Side-chain swaps in a minibinder against ribosomal silencing factor RsfS

The starting design is a helical minibinder of 67 residues that lays its first and third helices against ribosomal silencing factor RsfS from Bacteroidia. Every structure and outcome here is computed, and none comes from a measurement.

Target sequence: MVNKTRNSDSEHLIEAIVEGIRRKKGLDIINIDLKKLGNTECDNFIICHGNSNTHADSIAHSVEETVEEIENTRVWHKDGYQNAQWILLDYGDVMVHVFQEQYRRFYDLEELWADARIIQIESES

Starting design: MTRLEEFEKLVERLIKVGAKKGVSPEEVLEEVKRVIQKAVEEGYDLEKASSPFYILVILSVIRNLFQ

Co-folded model of the target and the binder:
Amino acid sequence: MVNKTRNSDSEHLIEAIVEGIRRKKGLDIINIDLKKLGNTECDNFIICHGNSNTHADSIAHSVEETVEEIENTRVWHKDGYQNAQWILLDYGDVMVHVFQEQYRRFYDLEELWADARIIQIESES
Amino acid sequence: MTRLEEFEKLVERLIKVGAKKGVSPEEVLEEVKRVIQKAVEEGYDLEKASSPFYILVILSVIRNLFQ
């Protein structure tokens, strides 16, 4: 039996989330690593945006479908689909934030967690 | 650091960010209390939180208060 246990469960989950975002061409993907702040509730935020509420909705649904497909994991809590300005997908250790672009800039979560390590993730290269 | 201490630090940062948006510390603190109270009324169990309850409180305050 070959067991690849070097990666954490969160790392595999994050990879599935990013794949879901990429499948619907989510924009400007970042990974905010909260672990260095001593946070015990959540390890990472994955943030991206779409260019419209329809695009943001499509990205968020793709994340849910892809994570279920690859990691056999359902979102624990979701919020924001009604207007798709800021969609939250809570997977416990990892939270996904899919914004419509103007709302990403307005809420500016990246500023609130500016002390965290922020990693840019290439959308498709 | 305990979950409560971590939360308090996030609230301090939230106050600083809110000031840039014209939101007073009192408004932030009042909204934090309101969101927590509503969550408890809806049945969230603070003592069993393996869930990211405090982070969700912060996110709710941002969504509600920063207009």

On binder helix 3, Ile55, Leu59 and Ile62 cover a hydrophobic target surface that includes Phe45, Trp86, Met95 and Trp113, while binder Arg63 forms a salt bridge with target Asp79. Helix 1 sets Leu10 against target Trp113 and pairs basic side chains with target Glu41, Glu111 and Asp115. Each variant is made from and compared with the incumbent, the best design so far.

Q: What comes of E6D in helix 1 with I58V in helix 3?

A: The predicted effect is negative. The shorter binder Asp6 trades hydrogen bonds with target Thr40 for one to the Asn39 backbone. Binder Val58 only grazes target Trp113, where isoleucine rested firmly. Lost reach at either position could be responsible.

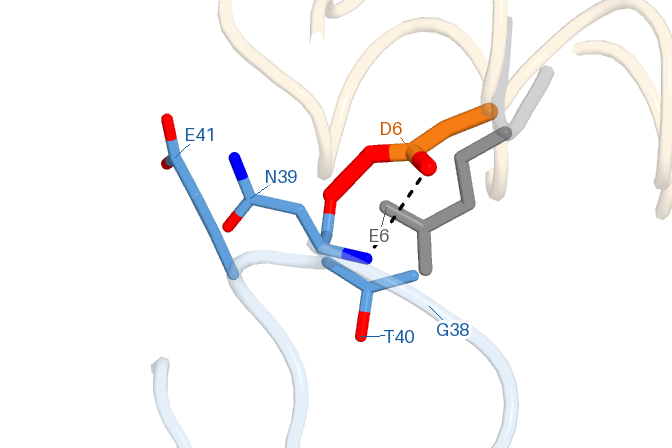
E6D beside target Asn39 and Thr40, with the old side chain gray, the new one orange and target residues blue. Throughout, dashed lines are the polar contacts of just the one model drawn; the description keeps to bonds found in a majority of the models.

Q: How do K20R in helix 1 and P52K in helix 3 fare?

A: The pair is predicted to boost binding and becomes the incumbent. Binder Lys52 keeps proline's contact with target Met95, adding a salt bridge to Asp90 and a hydrogen bond to the Gly92 backbone. Binder Arg20 loses the salt bridge to target Glu111, so Lys52 seems the likelier contributor, though neither swap is isolated.

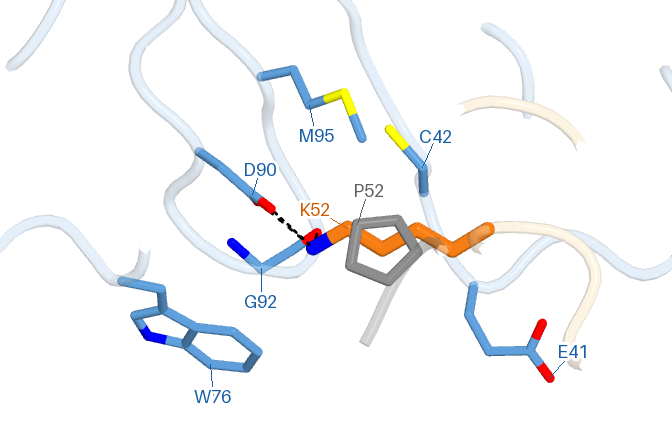
P52K with target Asp90, Gly92 and Met95.

Q: What happens with L59I and R63F, both in helix 3?

A: The modelled interface deteriorates sharply, and the binder can no longer be placed reliably. In the incumbent, Leu59 nestles among target Trp86, His97, Leu109 and Trp113, while binder Arg63 bonds to target Asp79 and the Trp86 backbone. Phenylalanine's side chain can make neither polar bond, but the altered shape at 59 may also matter.

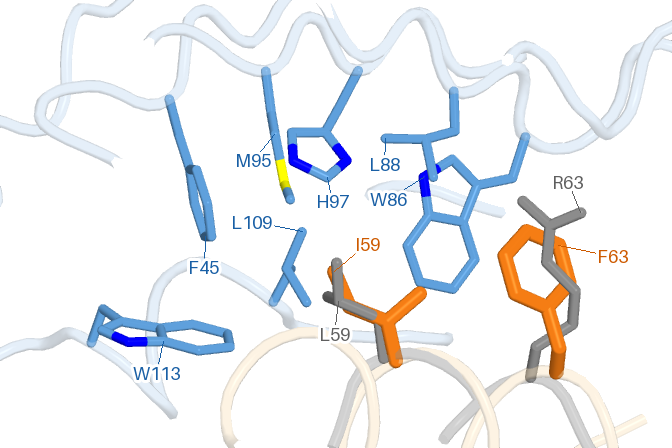
L59I and R63F with target Trp86, His97, Leu109 and Trp113.

Q: What do E6I, L10I and V17I do along helix 1?

A: This variant is inferior by the score. Binder Ile6 settles against target Leu37, binder Ile10 meets target Leu112 as well as Trp113, and binder Ile17 firms up a faint contact with target Glu111 and Leu112. The added contacts do not explain the loss.

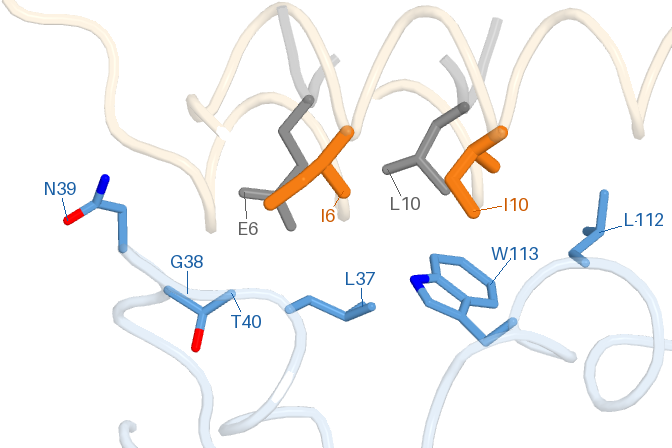
E6I and L10I near target Leu37, Leu112 and Trp113.

Q: What about I55V and I62V in helix 3, with F66W in the loop beyond?

A: The predicted effect is about neutral, and the incumbent stays. The smaller binder Val55 and Val62 lose target Trp113 and Leu112, respectively. Binder Trp66 keeps the aromatic contacts with target Phe106 and Tyr107 and adds a hydrogen bond to the latter's backbone. Gains and losses may cancel.

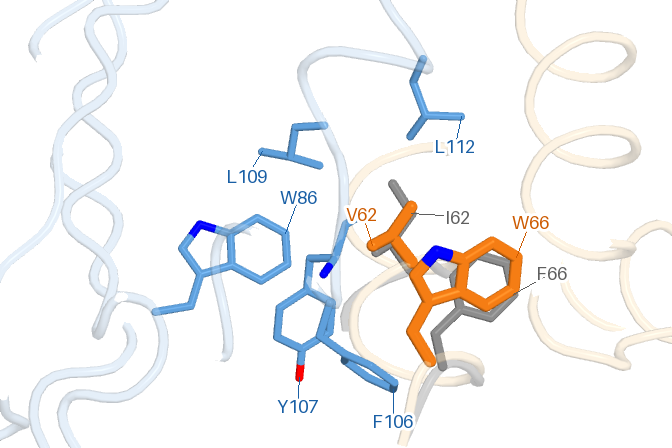
I62V and F66W with target Trp86, Phe106 and Tyr107.

Q: How does helix 3 respond to K52M with R63K?

A: The combination is computed to be highly unfavorable, leaving no trustworthy binding arrangement. Neutral Met52 on the binder cannot form the salt bridge to target Asp90. Binder Lys63 keeps its charge but lacks arginine's broad hydrogen-bonding group, which may be needed to engage target Asp79 and Trp86 together.

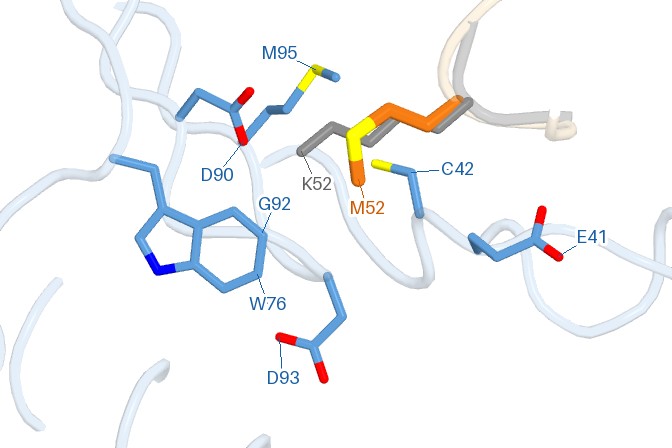
K52M, laid onto the earlier design's pose, near target Asp90, Gly92 and Met95.

Q: What follows from E6Y, the loop swap L46G and K52R?

A: The variant is roughly level by the score and is not kept. Binder Arg52 preserves lysine's bonds to target Asp90 and Gly92 and also lies against Glu41 and Trp76, suggesting that either basic residue suits this site. Binder Tyr6 gains a firmer contact with target Leu37 and a hydrogen bond to Trp113. Binder position 46 has no lasting target contact before or after.

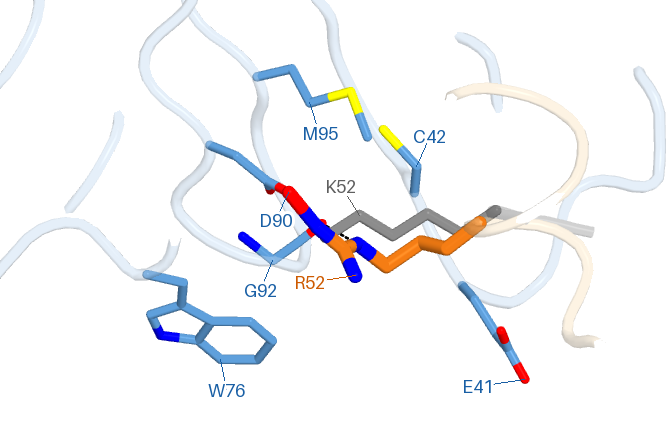
K52R among target Glu41, Trp76, Asp90 and Gly92.

Q: What does R3K do alone, at the start of helix 1?

A: Predicted binding is essentially unchanged, so the binder keeps Arg3. That arginine only brushes target Asn39 in the incumbent, and lysine finds no regular partner, so there appears to be little to lose.

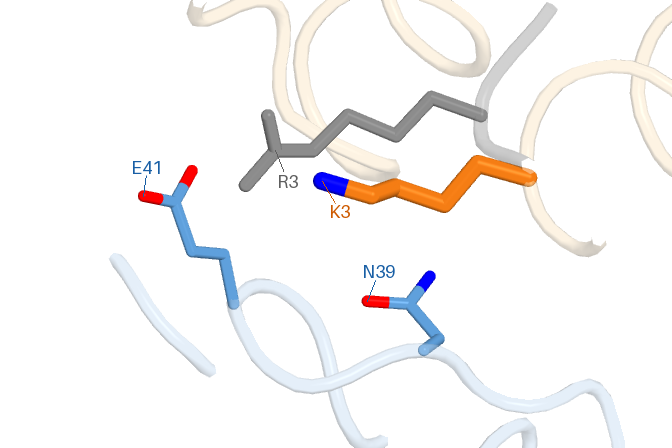
R3K near target Asn39 and Glu41.

Q: How does I55M fare in helix 3?

A: It is predicted to diminish binding. Binder Met55 keeps target Trp113 and reaches Leu34, but gives up Phe45. A flexible, unbranched chain may fit this hydrophobic spot less snugly than isoleucine.

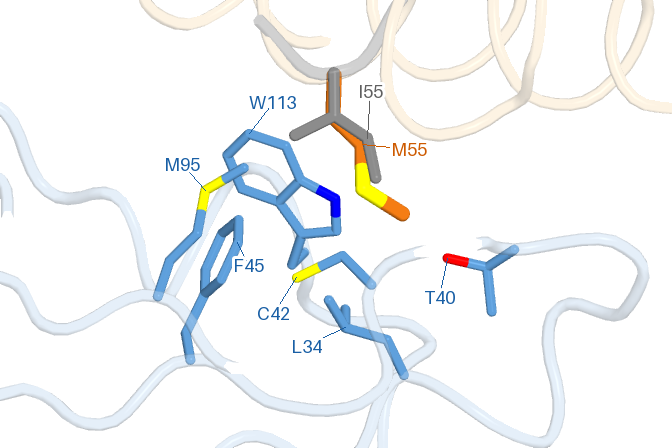
I55M with target Leu34, Phe45 and Trp113.

Q: What results from L59I with the loop swaps S50N and F66M?

A: The modelled interface deteriorates. Binder Ile59 retains target Trp86 but loses His97, Leu109 and Trp113, and binder Met66 merely skims target Phe106 and Tyr107. Binder Asn50 gains closer contact with target Glu41, apparently too little to offset the thinner hydrophobic packing.

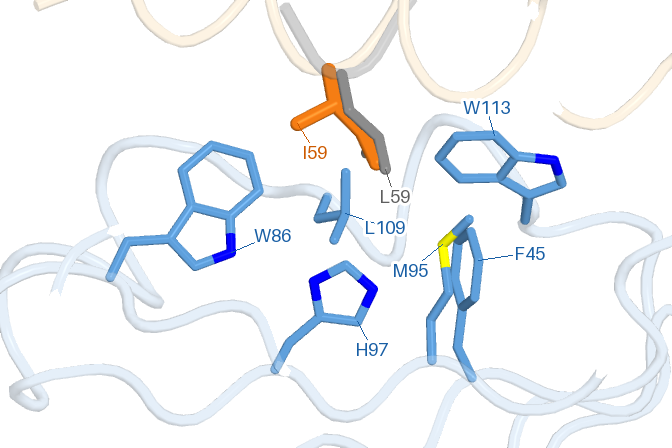
L59I with target Trp86, His97, Leu109 and Trp113.

Q: What is the effect of R20K with I62L?

A: The pair is computed to be about neutral, and the incumbent stands. Binder Lys20 drops a marginal contact with target Glu111. Binder Leu62 loses target Leu112 but still meets Trp86 and Tyr107, as valine did, which suggests some tolerance for shape here.

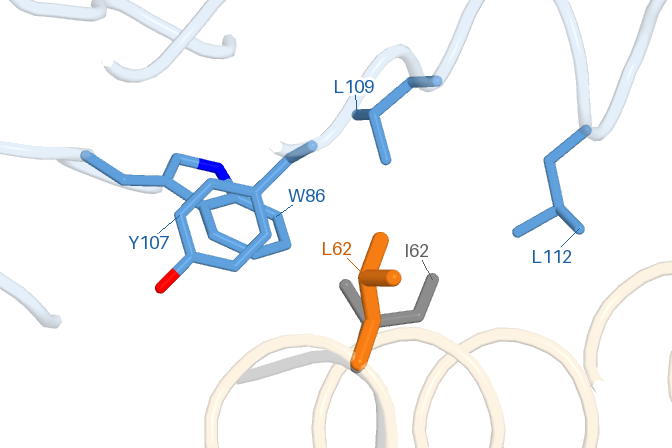
I62L beside target Trp86, Tyr107 and Leu112.

Q: What happens with I55L alone?

A: The swap is computed to be unfavorable. Binder Leu55 keeps target Phe45 and Trp113 and adds Cys42 and Met95, so lost contacts are not the explanation. Since methionine also falls short and valine is tolerated in a combination, the site may prefer a side chain branched at the beta carbon, next to the backbone.

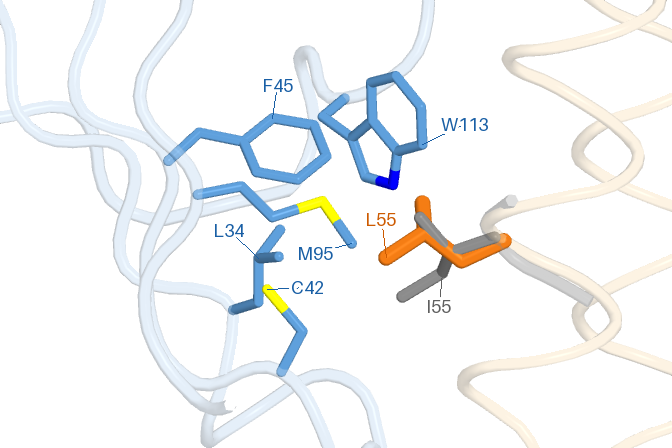
I55L among target Cys42, Phe45, Met95 and Trp113.

Q: What does I58H do in helix 3?

A: It is predicted to diminish binding greatly, and the binder's placement becomes uncertain. In the incumbent, Ile58 leans on target Trp113. A flat, polar histidine ring is plausibly a poor substitute in that nonpolar contact.

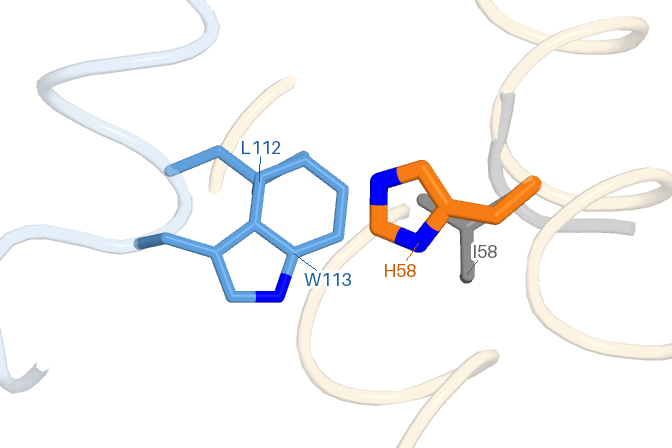
I58H next to target Leu112 and Trp113.

Q: What does I62M do, one turn farther along?

A: The modelled interface improves, and this variant becomes the incumbent. Binder Met62 holds isoleucine's contacts with target Trp86, Tyr107 and Leu112 and adds Leu109. Its longer, flexible chain probably fills space that valine, leucine and isoleucine leave open.

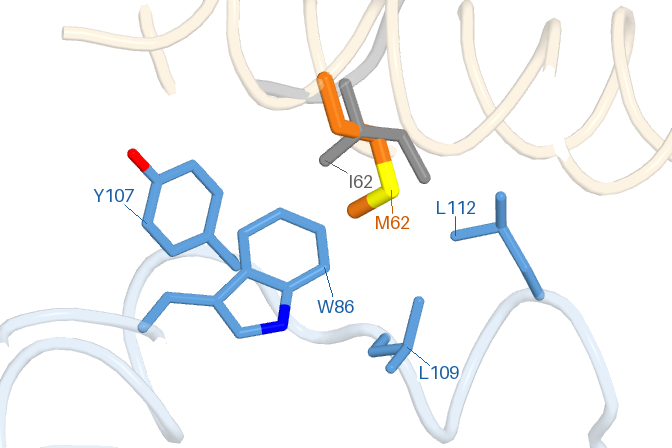
I62M among target Trp86, Tyr107, Leu109 and Leu112.

Q: How does V17L in helix 1 fare with S51G and L59F in helix 3?

A: The variant is superior by the score, and all three swaps carry forward. Binder Phe59 keeps leucine's partners and extends to target Phe45 and Met95, as might be expected of a large ring in a roomy hydrophobic site. Binder Gly51 makes a backbone hydrogen bond to target Glu41, replacing serine's contacts with Asn39 and Thr40. Binder Leu17 meets target Asp108 instead of Glu111. The credit cannot be divided among them.

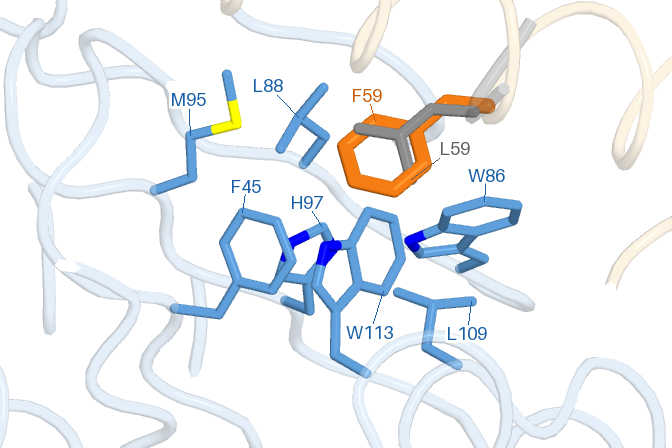
L59F with target Phe45, Trp86, Met95 and Trp113.

Q: What comes of K9L in helix 1 with F59V?

A: The predicted effect is strongly negative. Binder Leu9 forfeits a salt bridge to target Asp115, and binder Val59 retains only target Trp86 of the ring's partners. This echoes isoleucine at 59 and suggests an underfilled site, though the lost charge may contribute.

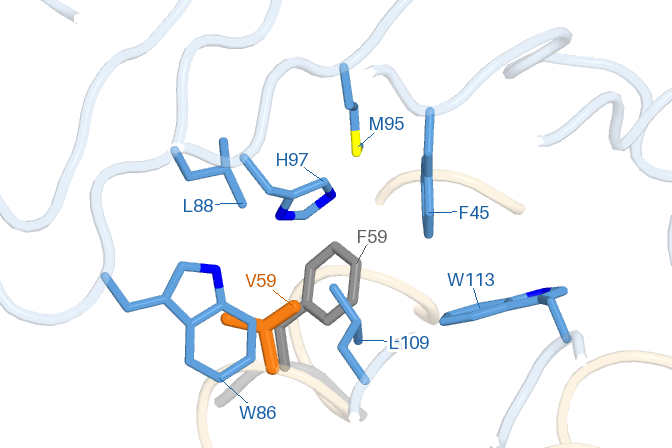
F59V with target Phe45, Trp86, Met95 and Trp113.

Q: What about T2Q, in the amino-terminal loop, with K52Y?

A: This variant is far inferior by the score. Binder Gln2 loses only a fleeting touch on target Asn39. Binder Tyr52 rests against target His77, Leu88 and Asp90, but the Asp90 salt bridge and the hydrogen bonds to Thr40 and Gly92 are gone. Binder Ile55 also loses target Trp113, suggesting that helix 3 sits differently.

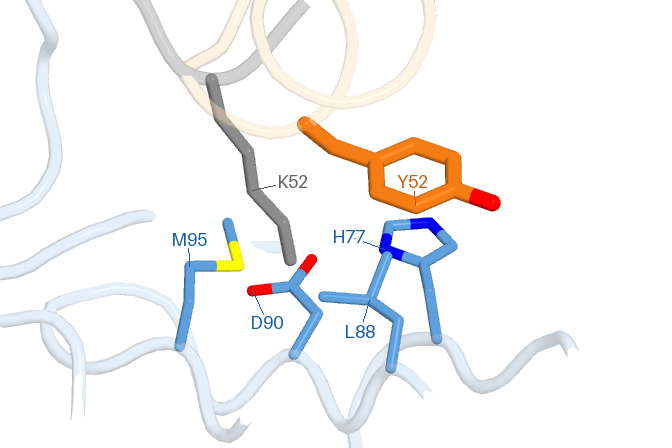
K52Y, with the old binder laid onto the new pose, near target His77, Leu88 and Asp90.

The best design overall carries V17L, K20R, S51G, P52K, L59F and I62M. It is computed to be far more favorable than the start, and its interface is predicted with confidence.

Final design: MTRLEEFEKLVERLIKLGARKGVSPEEVLEEVKRVIQKAVEEGYDLEKASGKFYILVIFSVMRNLFQ

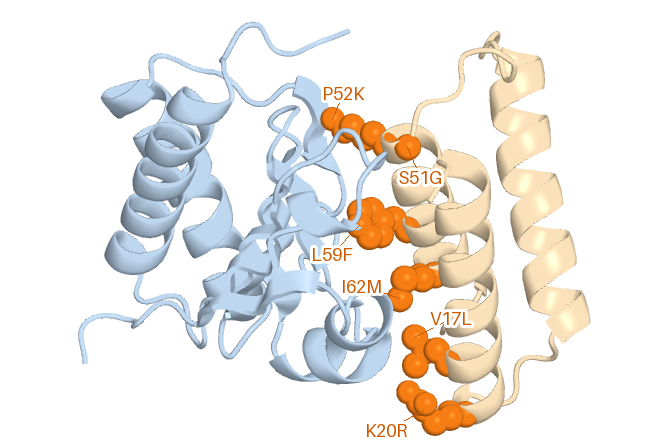
The whole final complex, with the target pale blue, the binder pale orange and side chains that differ from the start as orange spheres.

Against RsfS, the predictions favor a hydrophobic face on binder helix 3 with a positive charge at each end. Lysine or arginine at binder position 52 pairs with target Asp90, and binder Arg63 engages target Asp79 and Trp86, although both positions were only changed alongside others. Between them, the favored binder residues are beta-branched Ile55 against target Phe45, nonpolar Ile58 against target Trp113, large Phe59 in the central hydrophobic site and long Met62 reaching target Leu109. At the edges, the favored design keeps an aromatic residue at 66 beside target Phe106 and Tyr107, and basic binder Lys9 and Arg13 facing target Asp115.

The predictions argue against methionine or leucine at binder position 55 and histidine at 58. Less directly, from combined swaps, they disfavor valine or isoleucine at 59, removing the charge at 52 and replacing Arg63. Extra contacts alone do not ensure better predicted binding, and shape and charge appear to matter more.